Researcher: The starting design is an antibody Fv against a sequence from the retrovirus-related Pol polyprotein of transposon TNT 1-94, from rosids.

Target: MKKKYQGTTRAKRQQLQLLRSEFETLRMKSGELVTDYFSQTMAIVNKMRIHDNKTEDVTIVEKILRSMTPKFNFVVCSIGKSNDIDELSIDELQSSLLIHEHKINKQGK

Starting design: VH: EVQLVQSGAEVKKPGESLKISCKGSGYSISIGVIGWVRQMPGKGLEWMGFILPRYSVINYAPSFQGQVTISADKSISTAYLQWSSLKASDTAMYYCARVTADSTSAFIESWGQGTLVTVSS VL: DIQMTQSPSSLSASVGDRVTITCRASQSVTDDLAWYQQKPGKAPKLLIYAADNLESGVPSRFSGSGSGTDFTLTISSLQPEDFATYYCQQSLESPFTFGQGTKVEIK

Predicted structure:
Amino acid sequence: MKKKYQGTTRAKRQQLQLLRSEFETLRMKSGELVTDYFSQTMAIVNKMRIHDNKTEDVTIVEKILRSMTPKFNFVVCSIGKSNDIDELSIDELQSSLLIHEHKINKQGK
Amino acid sequence: EVQLVQSGAEVKKPGESLKISCKGSGYSISIGVIGWVRQMPGKGLEWMGFILPRYSVINYAPSFQGQVTISADKSISTAYLQWSSLKASDTAMYYCARVTADSTSAFIESWGQGTLVTVSS
Amino acid sequence: DIQMTQSPSSLSASVGDRVTITCRASQSVTDDLAWYQQKPGKAPKLLIYAADNLESGVPSRFSGSGSGTDFTLTISSLQPEDFATYYCQQSLESPFTFGQGTKVEIK
Repeated sequence: MKKKYQGTTRAKRQQLQLLRSEFETLRMKSGELVTDYFSQTMAIVNKMRIHDNKTEDVTIVEKILRSMTPKFNFVVCSIGKSNDIDELSIDELQSSLLIHEHKINKQGK
Repeated sequence: EVQLVQSGAEVKKPGESLKISCKGSGYSISIGVIGWVRQMPGKGLEWMGFILPRYSVINYAPSFQGQVTISADKSISTAYLQWSSLKASDTAMYYCARVTADSTSAFIESWGQGTLVTVSS
Repeated sequence: DIQMTQSPSSLSASVGDRVTITCRASQSVTDDLAWYQQKPGKAPKLLIYAADNLESGVPSRFSGSGSGTDFTLTISSLQPEDFATYYCQQSLESPFTFGQGTKVEIK
């Protein structure tokens, strides 16, 4: 009973540590699509939230903004103009990035 | 009207540290983007990087990465540009800049008055 | 990095002349292009953003045009106070590079 319970708790802590490490090191790669980056990021976040429901949306937004490739720094500047507000939602951020990606990809062809 | 007020001119020797400031007047920098621009004597404008203090986002132009530190103190609406060890080649005018965007384009809507940094033996 | 190349590097013109300055990007910057004026000893000042939008308070003799890689700043009738250096800047992707500048001198 005691040994089985301790092994399960230890395995969960180790998995959470690996997930946090993955979250901290994940960055958008050159040429990567916004949808692919968000899918990877949210997959890690959702797994972390199963083990530990502490990761706030603002922390995720900050990480995403720090992880953008140079081609998306316009979106960072655009968000900076947002006034008095309010938390930027993950969905709003993704929408802004997708709009800018469409603009960039049209010009790249 | 919004103004960016920079710290005064500096005369330094190689190897010394320096931190220059840019304060928003009638404006909190916590809700905006502050850029830094270098102009070497007789030369053009060079983009150094920016800070978005609200989300603690900092980006450097590649040639300035590791050469300077951009930071801010939101509580006093002040952005900073900092060197740990100045070189003679750091002699230049340094502008801070309020960066804004419309729906399609970012641009510098207002500039600080500049801080002249002179590094000489 | 996107390189911005201005032409000419300098020019001399008379009061009343039409002046045209060009800016070429090494790759498309869409319309994410701004123009700045810098007078000697002064900080730069925004003239034009998003390629062709005149900033408030800027005289209507200034205009911008272009998209993609080729952009133009035009001064329709040069005035004595237009003696300055002019810079373009792209803002599509960081680093937000400037052109090398065009110095306009009054004859």

How does it sit?

Modeller: All structures and effects here are model predictions, untested by experiment. H: and L: mark the binder's heavy and light chains, each numbered sequentially; unprefixed residues are the target's.

In CDR-H2, H:Tyr55 lies against Val61, Glu62, Leu65 and Ile79. H:Phe50, H:Val99, H:Ala106 and L:Phe96 cover the helical stretch from Asn73 to Cys77. L:Ser94 hydrogen-bonds to Pro70 and Asn73, while L:Asp31 and L:Asp32 form salt bridges with Lys103. Each variant is compared with its parent, the best design so far.

Researcher: L:Thr30 in CDR-L1 hydrogen-bonds to Lys103 and rests against it and Gln107. Does serine in place of L:Thr30 sacrifice binding strength?

Modeller: No, predicted strength is about preserved, and the parent stays. Serine only grazes both residues, suggesting that threonine's hydrogen bond contributes little.

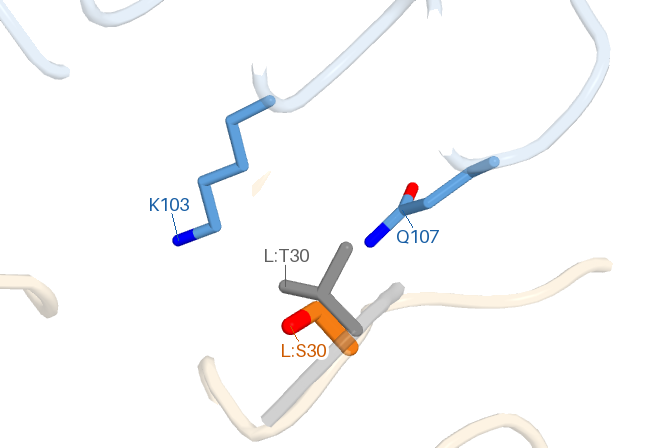
Serine in place of L:Thr30 beside Lys103 and Gln107, with the old side chain gray, the new one orange and target residues blue. Only one of the repeated predictions is pictured each time, with dashes for its possible hydrogen bonds; the text counts only contacts that most of the models share.

Researcher: Next come aspartate in place of H:Ile31, which skims Gly80 through Asn83, and tryptophan in place of L:Leu92, which skims Lys71, Phe74, His100 and Ile104. Bad news for binding?

Modeller: Yes, predicted binding suffers badly. No reliable pose emerges, so contacts cannot show whether the charge or the bulk is responsible.

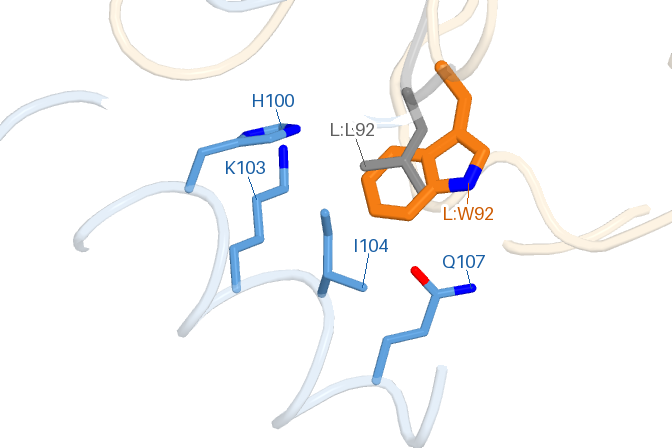
Tryptophan in place of L:Leu92, with His100, Lys103, Ile104 and Gln107.

Researcher: L:Glu93 in CDR-L3 leans on Lys71. Briefly: histidine in place of L:Leu92, aspartate in place of L:Glu93, and binding?

Modeller: The pair impairs predicted binding and leaves the placement uncertain. Both replacements for L:Leu92 bring rings that may fit poorly, but neither appears alone.

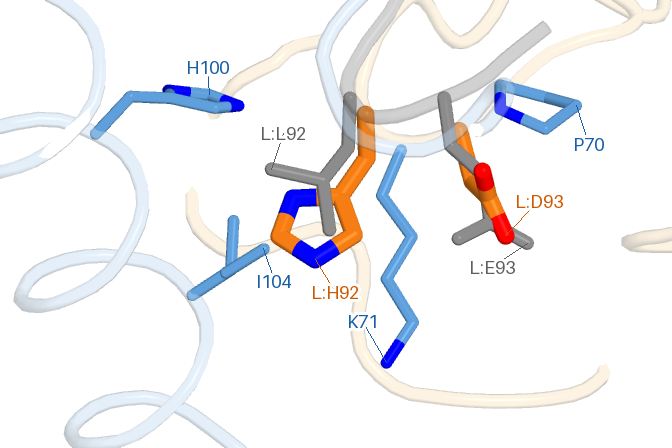
Histidine in place of L:Leu92 and aspartate in place of L:Glu93, with Pro70, Lys71, His100 and Ile104.

Researcher: H:Arg54 in CDR-H2 hydrogen-bonds to the backbone of Ile85 and Asp86. With serine in place of H:Arg54, does the variant bind more tightly than the parent?

Modeller: No, computed binding is essentially unchanged, so arginine stays. Serine loses those bonds and merely brushes Glu62. Perhaps arginine's bonds only just repay the cost of immobilizing it.

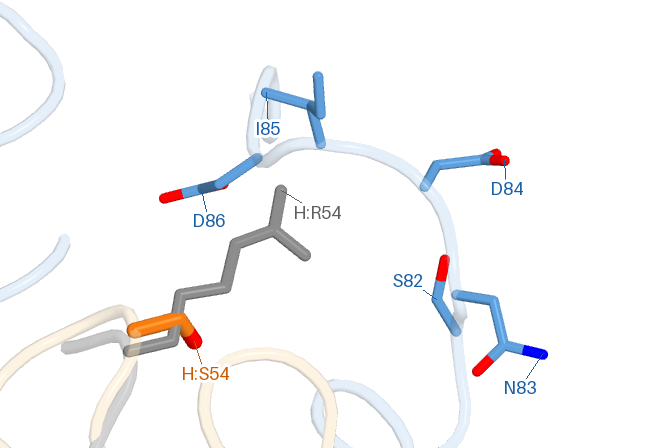
Serine in place of H:Arg54, with Ser82 through Asp86.

Researcher: Take threonine in place of H:Val57, which contacts Leu65, valine in place of L:Thr30 by Lys103, and aspartate in place of L:Glu93 by Lys71. Are they tolerated without loss of affinity?

Modeller: No, predicted affinity is lost, with no dependable structure to explain why. The shorter acid at L:93 is a recurring suspect, though never isolated.

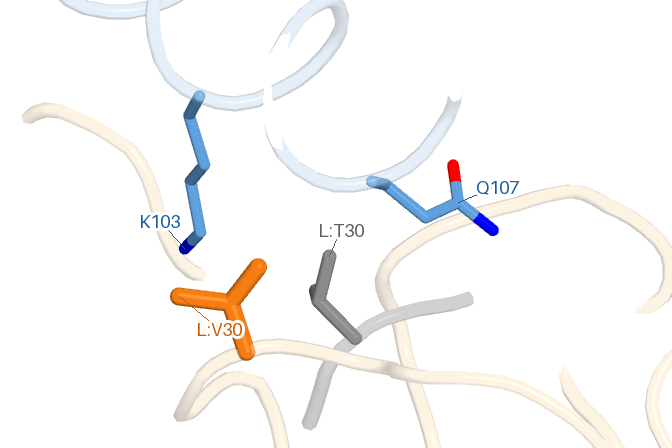
Valine in place of L:Thr30, with Lys103 and Gln107.

Researcher: Up, down or flat: how does binding move with tyrosine in place of H:Asn59, which scarcely reaches Asn73, and isoleucine in place of L:Thr30, Lys103's hydrogen-bond partner?

Modeller: Up, in the prediction, and this becomes the parent. H:Tyr59 hydrogen-bonds to Leu65's backbone and lies against Asn73 and Val76. L:Ile30 keeps the packing on Lys103 and Gln107 without the bond. Tyrosine's reach and isoleucine's fit against those side chains' carbon stems could both help, although H:Leu52 loses Val76 and H:Tyr55 loses Ile79.

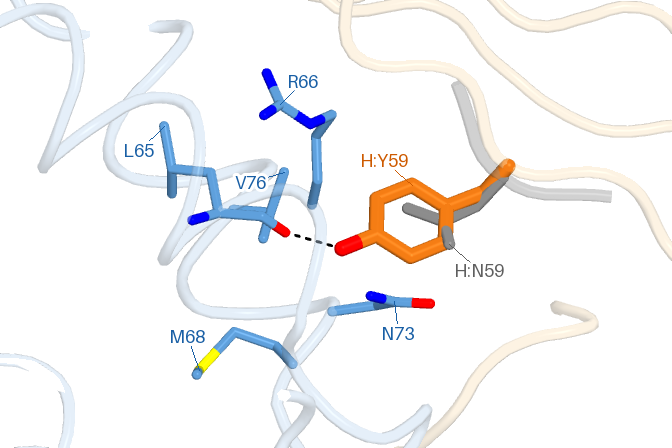
Tyrosine in place of H:Asn59, with Leu65, Arg66, Met68, Asn73 and Val76.

Researcher: In this parent, H:Arg54 rests on Ile85. Does lysine in place of H:Arg54 sacrifice binding strength?

Modeller: No, predicted strength improves, and lysine is carried forward. It hydrogen-bonds to the backbone of Asp84 and Asp86, whose carbonyls plausibly suit its compact charged tip. H:Leu52 and H:Tyr55 recover their lost contacts, and H:Tyr55 bonds to Leu88's backbone, while H:Tyr59 leaves Val76.

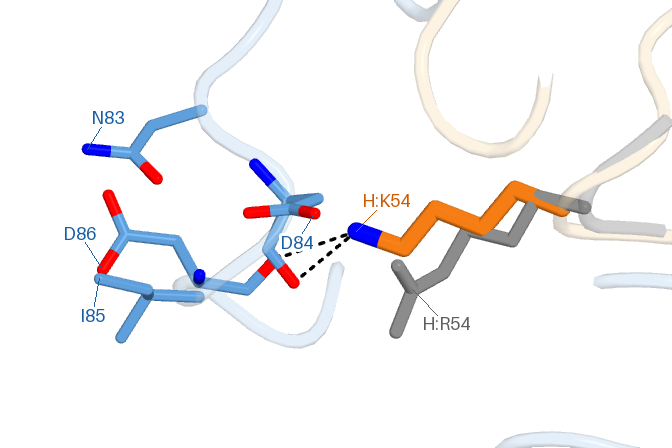
Lysine in place of H:Arg54, with Asn83 through Asp86.

Researcher: Now proline in place of H:Asp102, valine in place of H:Ser105 and asparagine in place of L:Ile30. Both CDR-H3 residues graze Phe74, the aspartate also Lys81, while the isoleucine covers Lys103 and Gln107. Is that bad news?

Modeller: Yes, modelled binding suffers greatly. L:Asn30 adds a hydrogen bond to Gln107, the other two remain peripheral, and H:Lys54 loses its bond to Asp84. Proline may distort the loop, but the mutations cannot be separated.

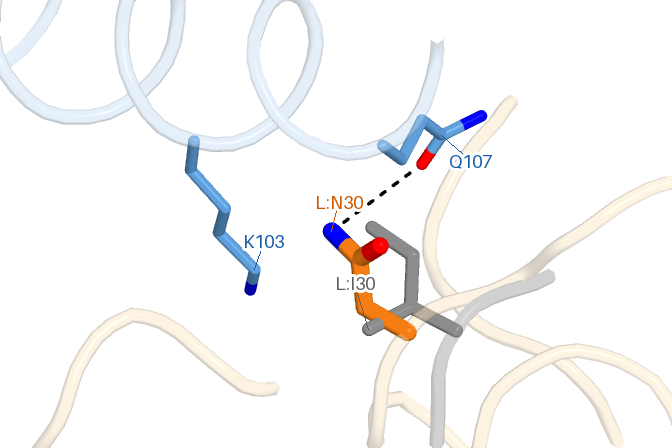
Asparagine in place of L:Ile30, with Lys103 and Gln107.

Researcher: H:Ser103 only brushes Phe74. Briefly: isoleucine in place of H:Ser103, and binding?

Modeller: It impairs predicted binding. Isoleucine still hardly meets Phe74, so it probably adds exposed hydrophobic surface without useful packing.

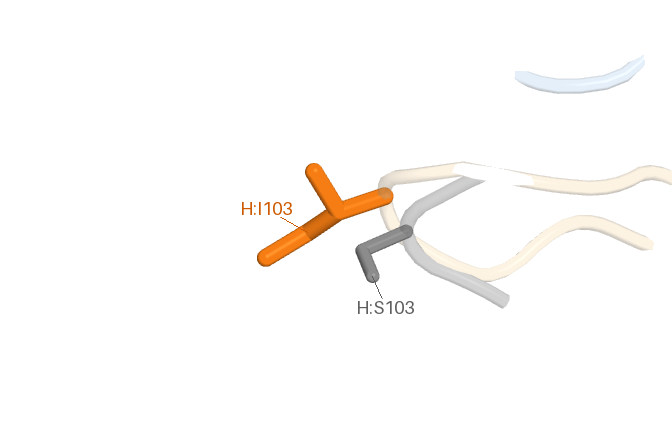
Isoleucine in place of H:Ser103, with no target residue close enough to draw.

Researcher: Consider isoleucine in place of H:Val99, which contacts Cys77, valine in place of H:Ser105 near Phe74, and leucine in place of L:Phe96, which contacts Asn73 and Cys77. Does this variant bind more tightly?

Modeller: Yes, it is predicted to bind more tightly and becomes the parent. H:Ile99 keeps Cys77, H:Val105 grazes Lys103, and L:Leu96 shifts to Phe74. H:Phe50 also gains Phe74, and H:Ala101 gains Cys77 and Ser78. The hydrophobic center seems to repack more snugly, though no single mutation can take credit.

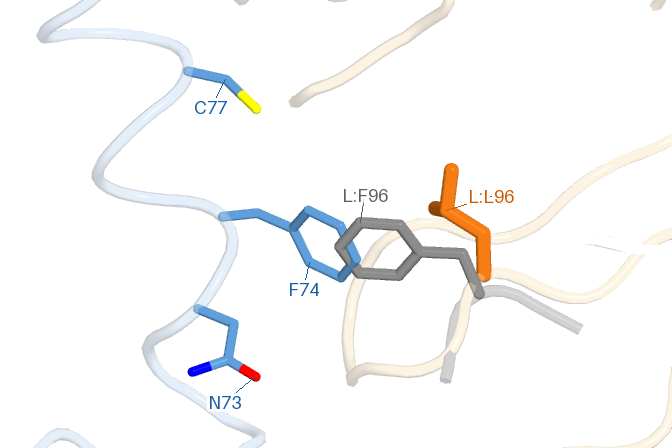
Leucine in place of L:Phe96, with Asn73, Phe74 and Cys77.

Researcher: H:Thr104 hydrogen-bonds to Lys103 through both backbone and side chain. Is aspartate in place of H:Thr104 tolerated without loss of affinity?

Modeller: Yes, with predicted affinity about unchanged, so the parent stays. Aspartate keeps the backbone bond, while its side chain touches and hydrogen-bonds to His100. L:Ser28 loses its bond to Gln107. It looks like an even trade.

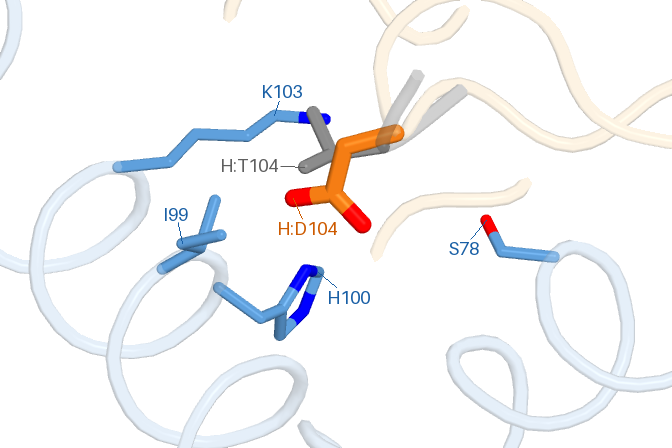
Aspartate in place of H:Thr104, with Ser78, Ile99, His100 and Lys103.

Researcher: H:Tyr55 now contacts Val58, Val61, Glu62 and Leu65 and bonds to Leu88; L:Glu93 lies against Pro70 and Lys71. Up, down or flat for asparagine in place of H:Tyr55 with aspartate in place of L:Glu93?

Modeller: Predicted binding goes sharply down, and no trustworthy pose remains. Removing the ring from a largely hydrophobic patch is a likely cause, but the aspartate may contribute.

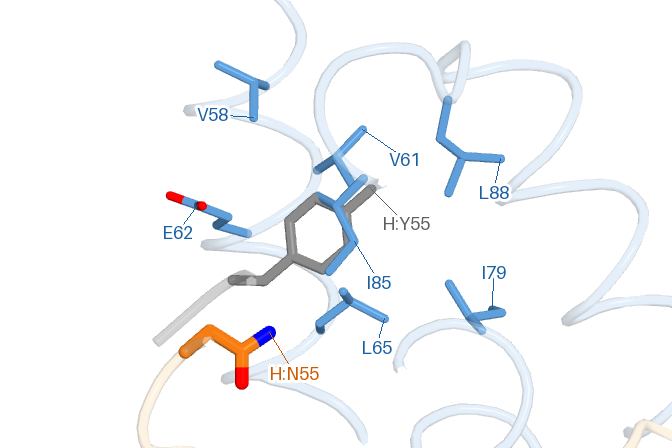
Asparagine in place of H:Tyr55, with Val58, Val61, Glu62, Leu65 and Leu88.

Researcher: L:Ser94 nestles among Pro70, Asn73 and Phe74, bonding to the first two, and L:Ile30 still covers Lys103 and Gln107. Does leucine in place of L:Ser94, with glutamine in place of L:Ile30, sacrifice strength?

Modeller: Yes, much predicted strength is sacrificed. L:Leu94 touches Asn73 and Phe74 but loses both hydrogen bonds, and L:Gln30 only skims Lys103. Leucine lacks the hydroxyl, and its bulk may push the backbone away from Pro70; lost packing at L:30 could also matter.

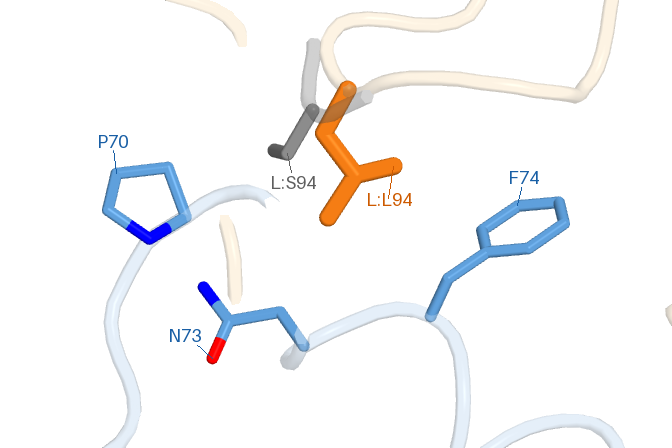
Leucine in place of L:Ser94, with Pro70, Asn73 and Phe74.

Researcher: What about lysine in place of H:Gly32, which grazes Gly80, and lysine in place of L:Leu96, against Phe74? Bad news?

Modeller: Yes, computed binding suffers. H:Lys32 contacts Gly80 and bonds to its backbone, and L:Lys96 still meets Phe74. Burying a charge beside that ring may cost more than the new bond returns, as might losing glycine's flexibility.

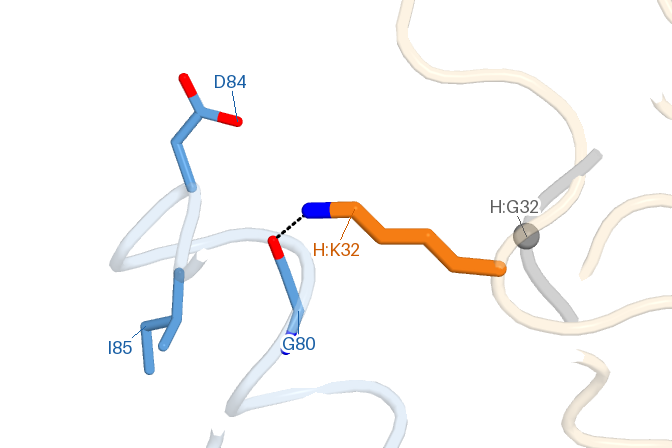
Lysine in place of H:Gly32, with Gly80, Asp84 and Ile85.

Researcher: H:Val33 in CDR-H1 rests on Cys77, and H:Thr104 bonds to Lys103. Briefly: asparagine in place of H:Val33, aspartate in place of H:Thr104, and binding?

Modeller: The pair improves predicted binding and is carried forward. H:Asp104 again engages His100, H:Asn33 hardly reaches Cys77, and H:Tyr59 gains packing on Leu65. H:Tyr55 leaves Val58 and trades its Leu88 bond for packing. Aspartate alone is neutral in the same parent, so asparagine appears to matter, by itself or in combination. Its contacts do not explain why.

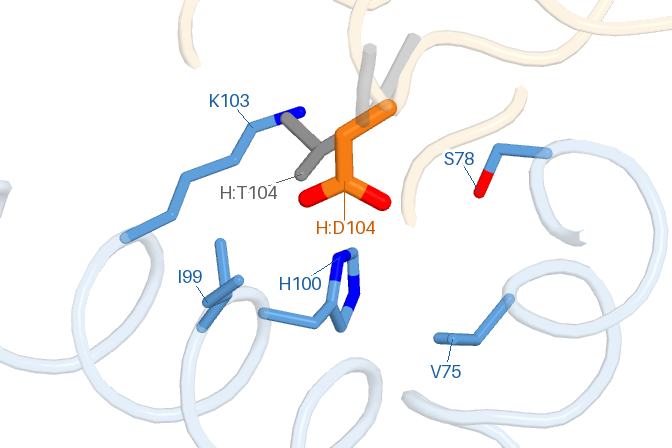
Aspartate in place of H:Thr104, with Val75, Ser78, Ile99, His100 and Lys103.

Researcher: Take glutamate in place of H:Asn33 and tyrosine in place of H:Thr100. Both old residues brush Cys77, the threonine also Lys81. Is binding tighter than the parent's?

Modeller: No, it is predicted to be far weaker. H:Glu33 presses on Cys77, H:Ile99 loses that contact, and H:Tyr100 finds no steady partner. Although H:Asp104 gains a salt bridge to Lys103, a charge intruding on the hydrophobic center may outweigh it.

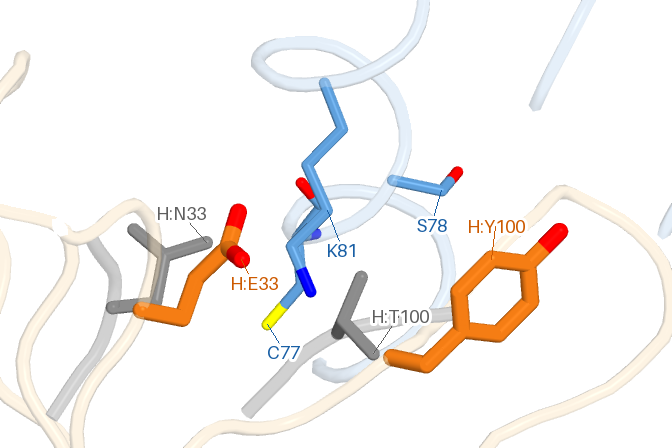
Glutamate in place of H:Asn33 and tyrosine in place of H:Thr100, with Cys77, Ser78 and Lys81.

Researcher: H:Tyr59 lies against Leu65 and Asn73 and bonds to Leu65's backbone. Is alanine in place of H:Tyr59 tolerated without loss of affinity?

Modeller: No, much predicted affinity is lost. Alanine makes no lasting target contact. As the only mutation, it points to the tyrosine's ring, hydroxyl or both as major contributors.

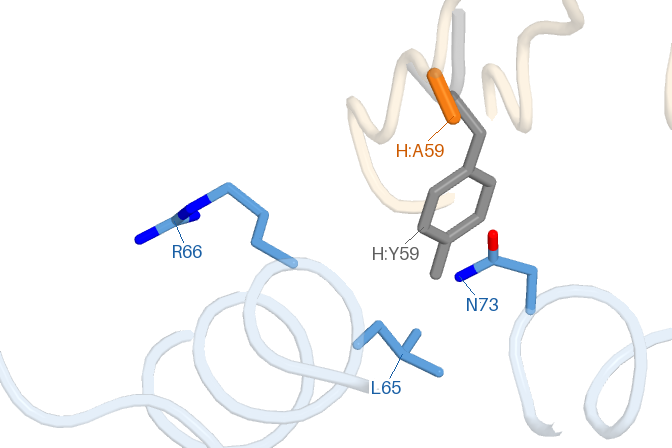
Alanine in place of H:Tyr59, with Leu65, Arg66 and Asn73.

Researcher: Which design comes out best overall?

Modeller: The one carrying H:Asn33, H:Lys54, H:Tyr59, H:Ile99, H:Asp104, H:Val105, L:Ile30 and L:Leu96. It is predicted to bind far better than the start, with a confidently modelled interface.

Final design: VH: EVQLVQSGAEVKKPGESLKISCKGSGYSISIGNIGWVRQMPGKGLEWMGFILPKYSVIYYAPSFQGQVTISADKSISTAYLQWSSLKASDTAMYYCARITADSDVAFIESWGQGTLVTVSS VL: DIQMTQSPSSLSASVGDRVTITCRASQSVIDDLAWYQQKPGKAPKLLIYAADNLESGVPSRFSGSGSGTDFTLTISSLQPEDFATYYCQQSLESPLTFGQGTKVEIK

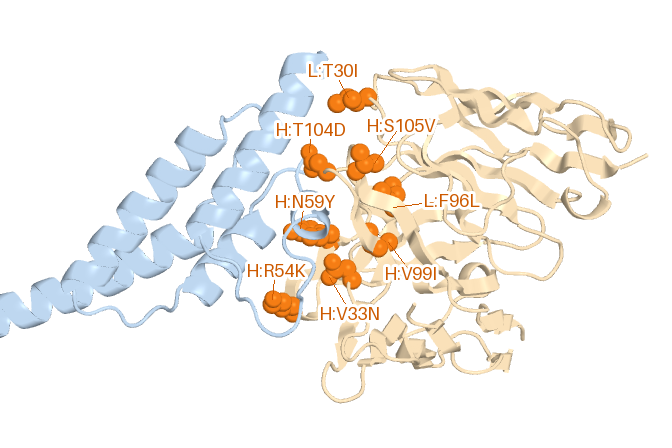
The whole final complex, with the target pale blue, the binder pale orange and side chains that differ from the start as orange spheres.

Researcher: What does this target want from a binder?

Modeller: The predictions favor tyrosines at H:55 and H:59 around Leu65, with the cleanest evidence for H:59, and lysine at H:54 facing Asp86's backbone. Over Phe74 and Cys77 they favor hydrophobic packing from H:Phe50, H:Ile99 and L:Leu96, bordered by neutral H:Asn33 and small, hydrogen-bonding L:Ser94. Around Lys103, the favored design combines L:Ile30's packing, L:Asp32's salt bridge and H:Asp104, which also reaches His100.

They disfavor trimming H:Tyr59 to alanine or putting isoleucine at H:103. Less certainly, since those mutations come in groups, they disfavor charges at H:33 or L:96, rings at L:92, a shorter acid at L:93 and bulk at L:94. An extra hydrogen bond or salt bridge is no guarantee of better predicted binding.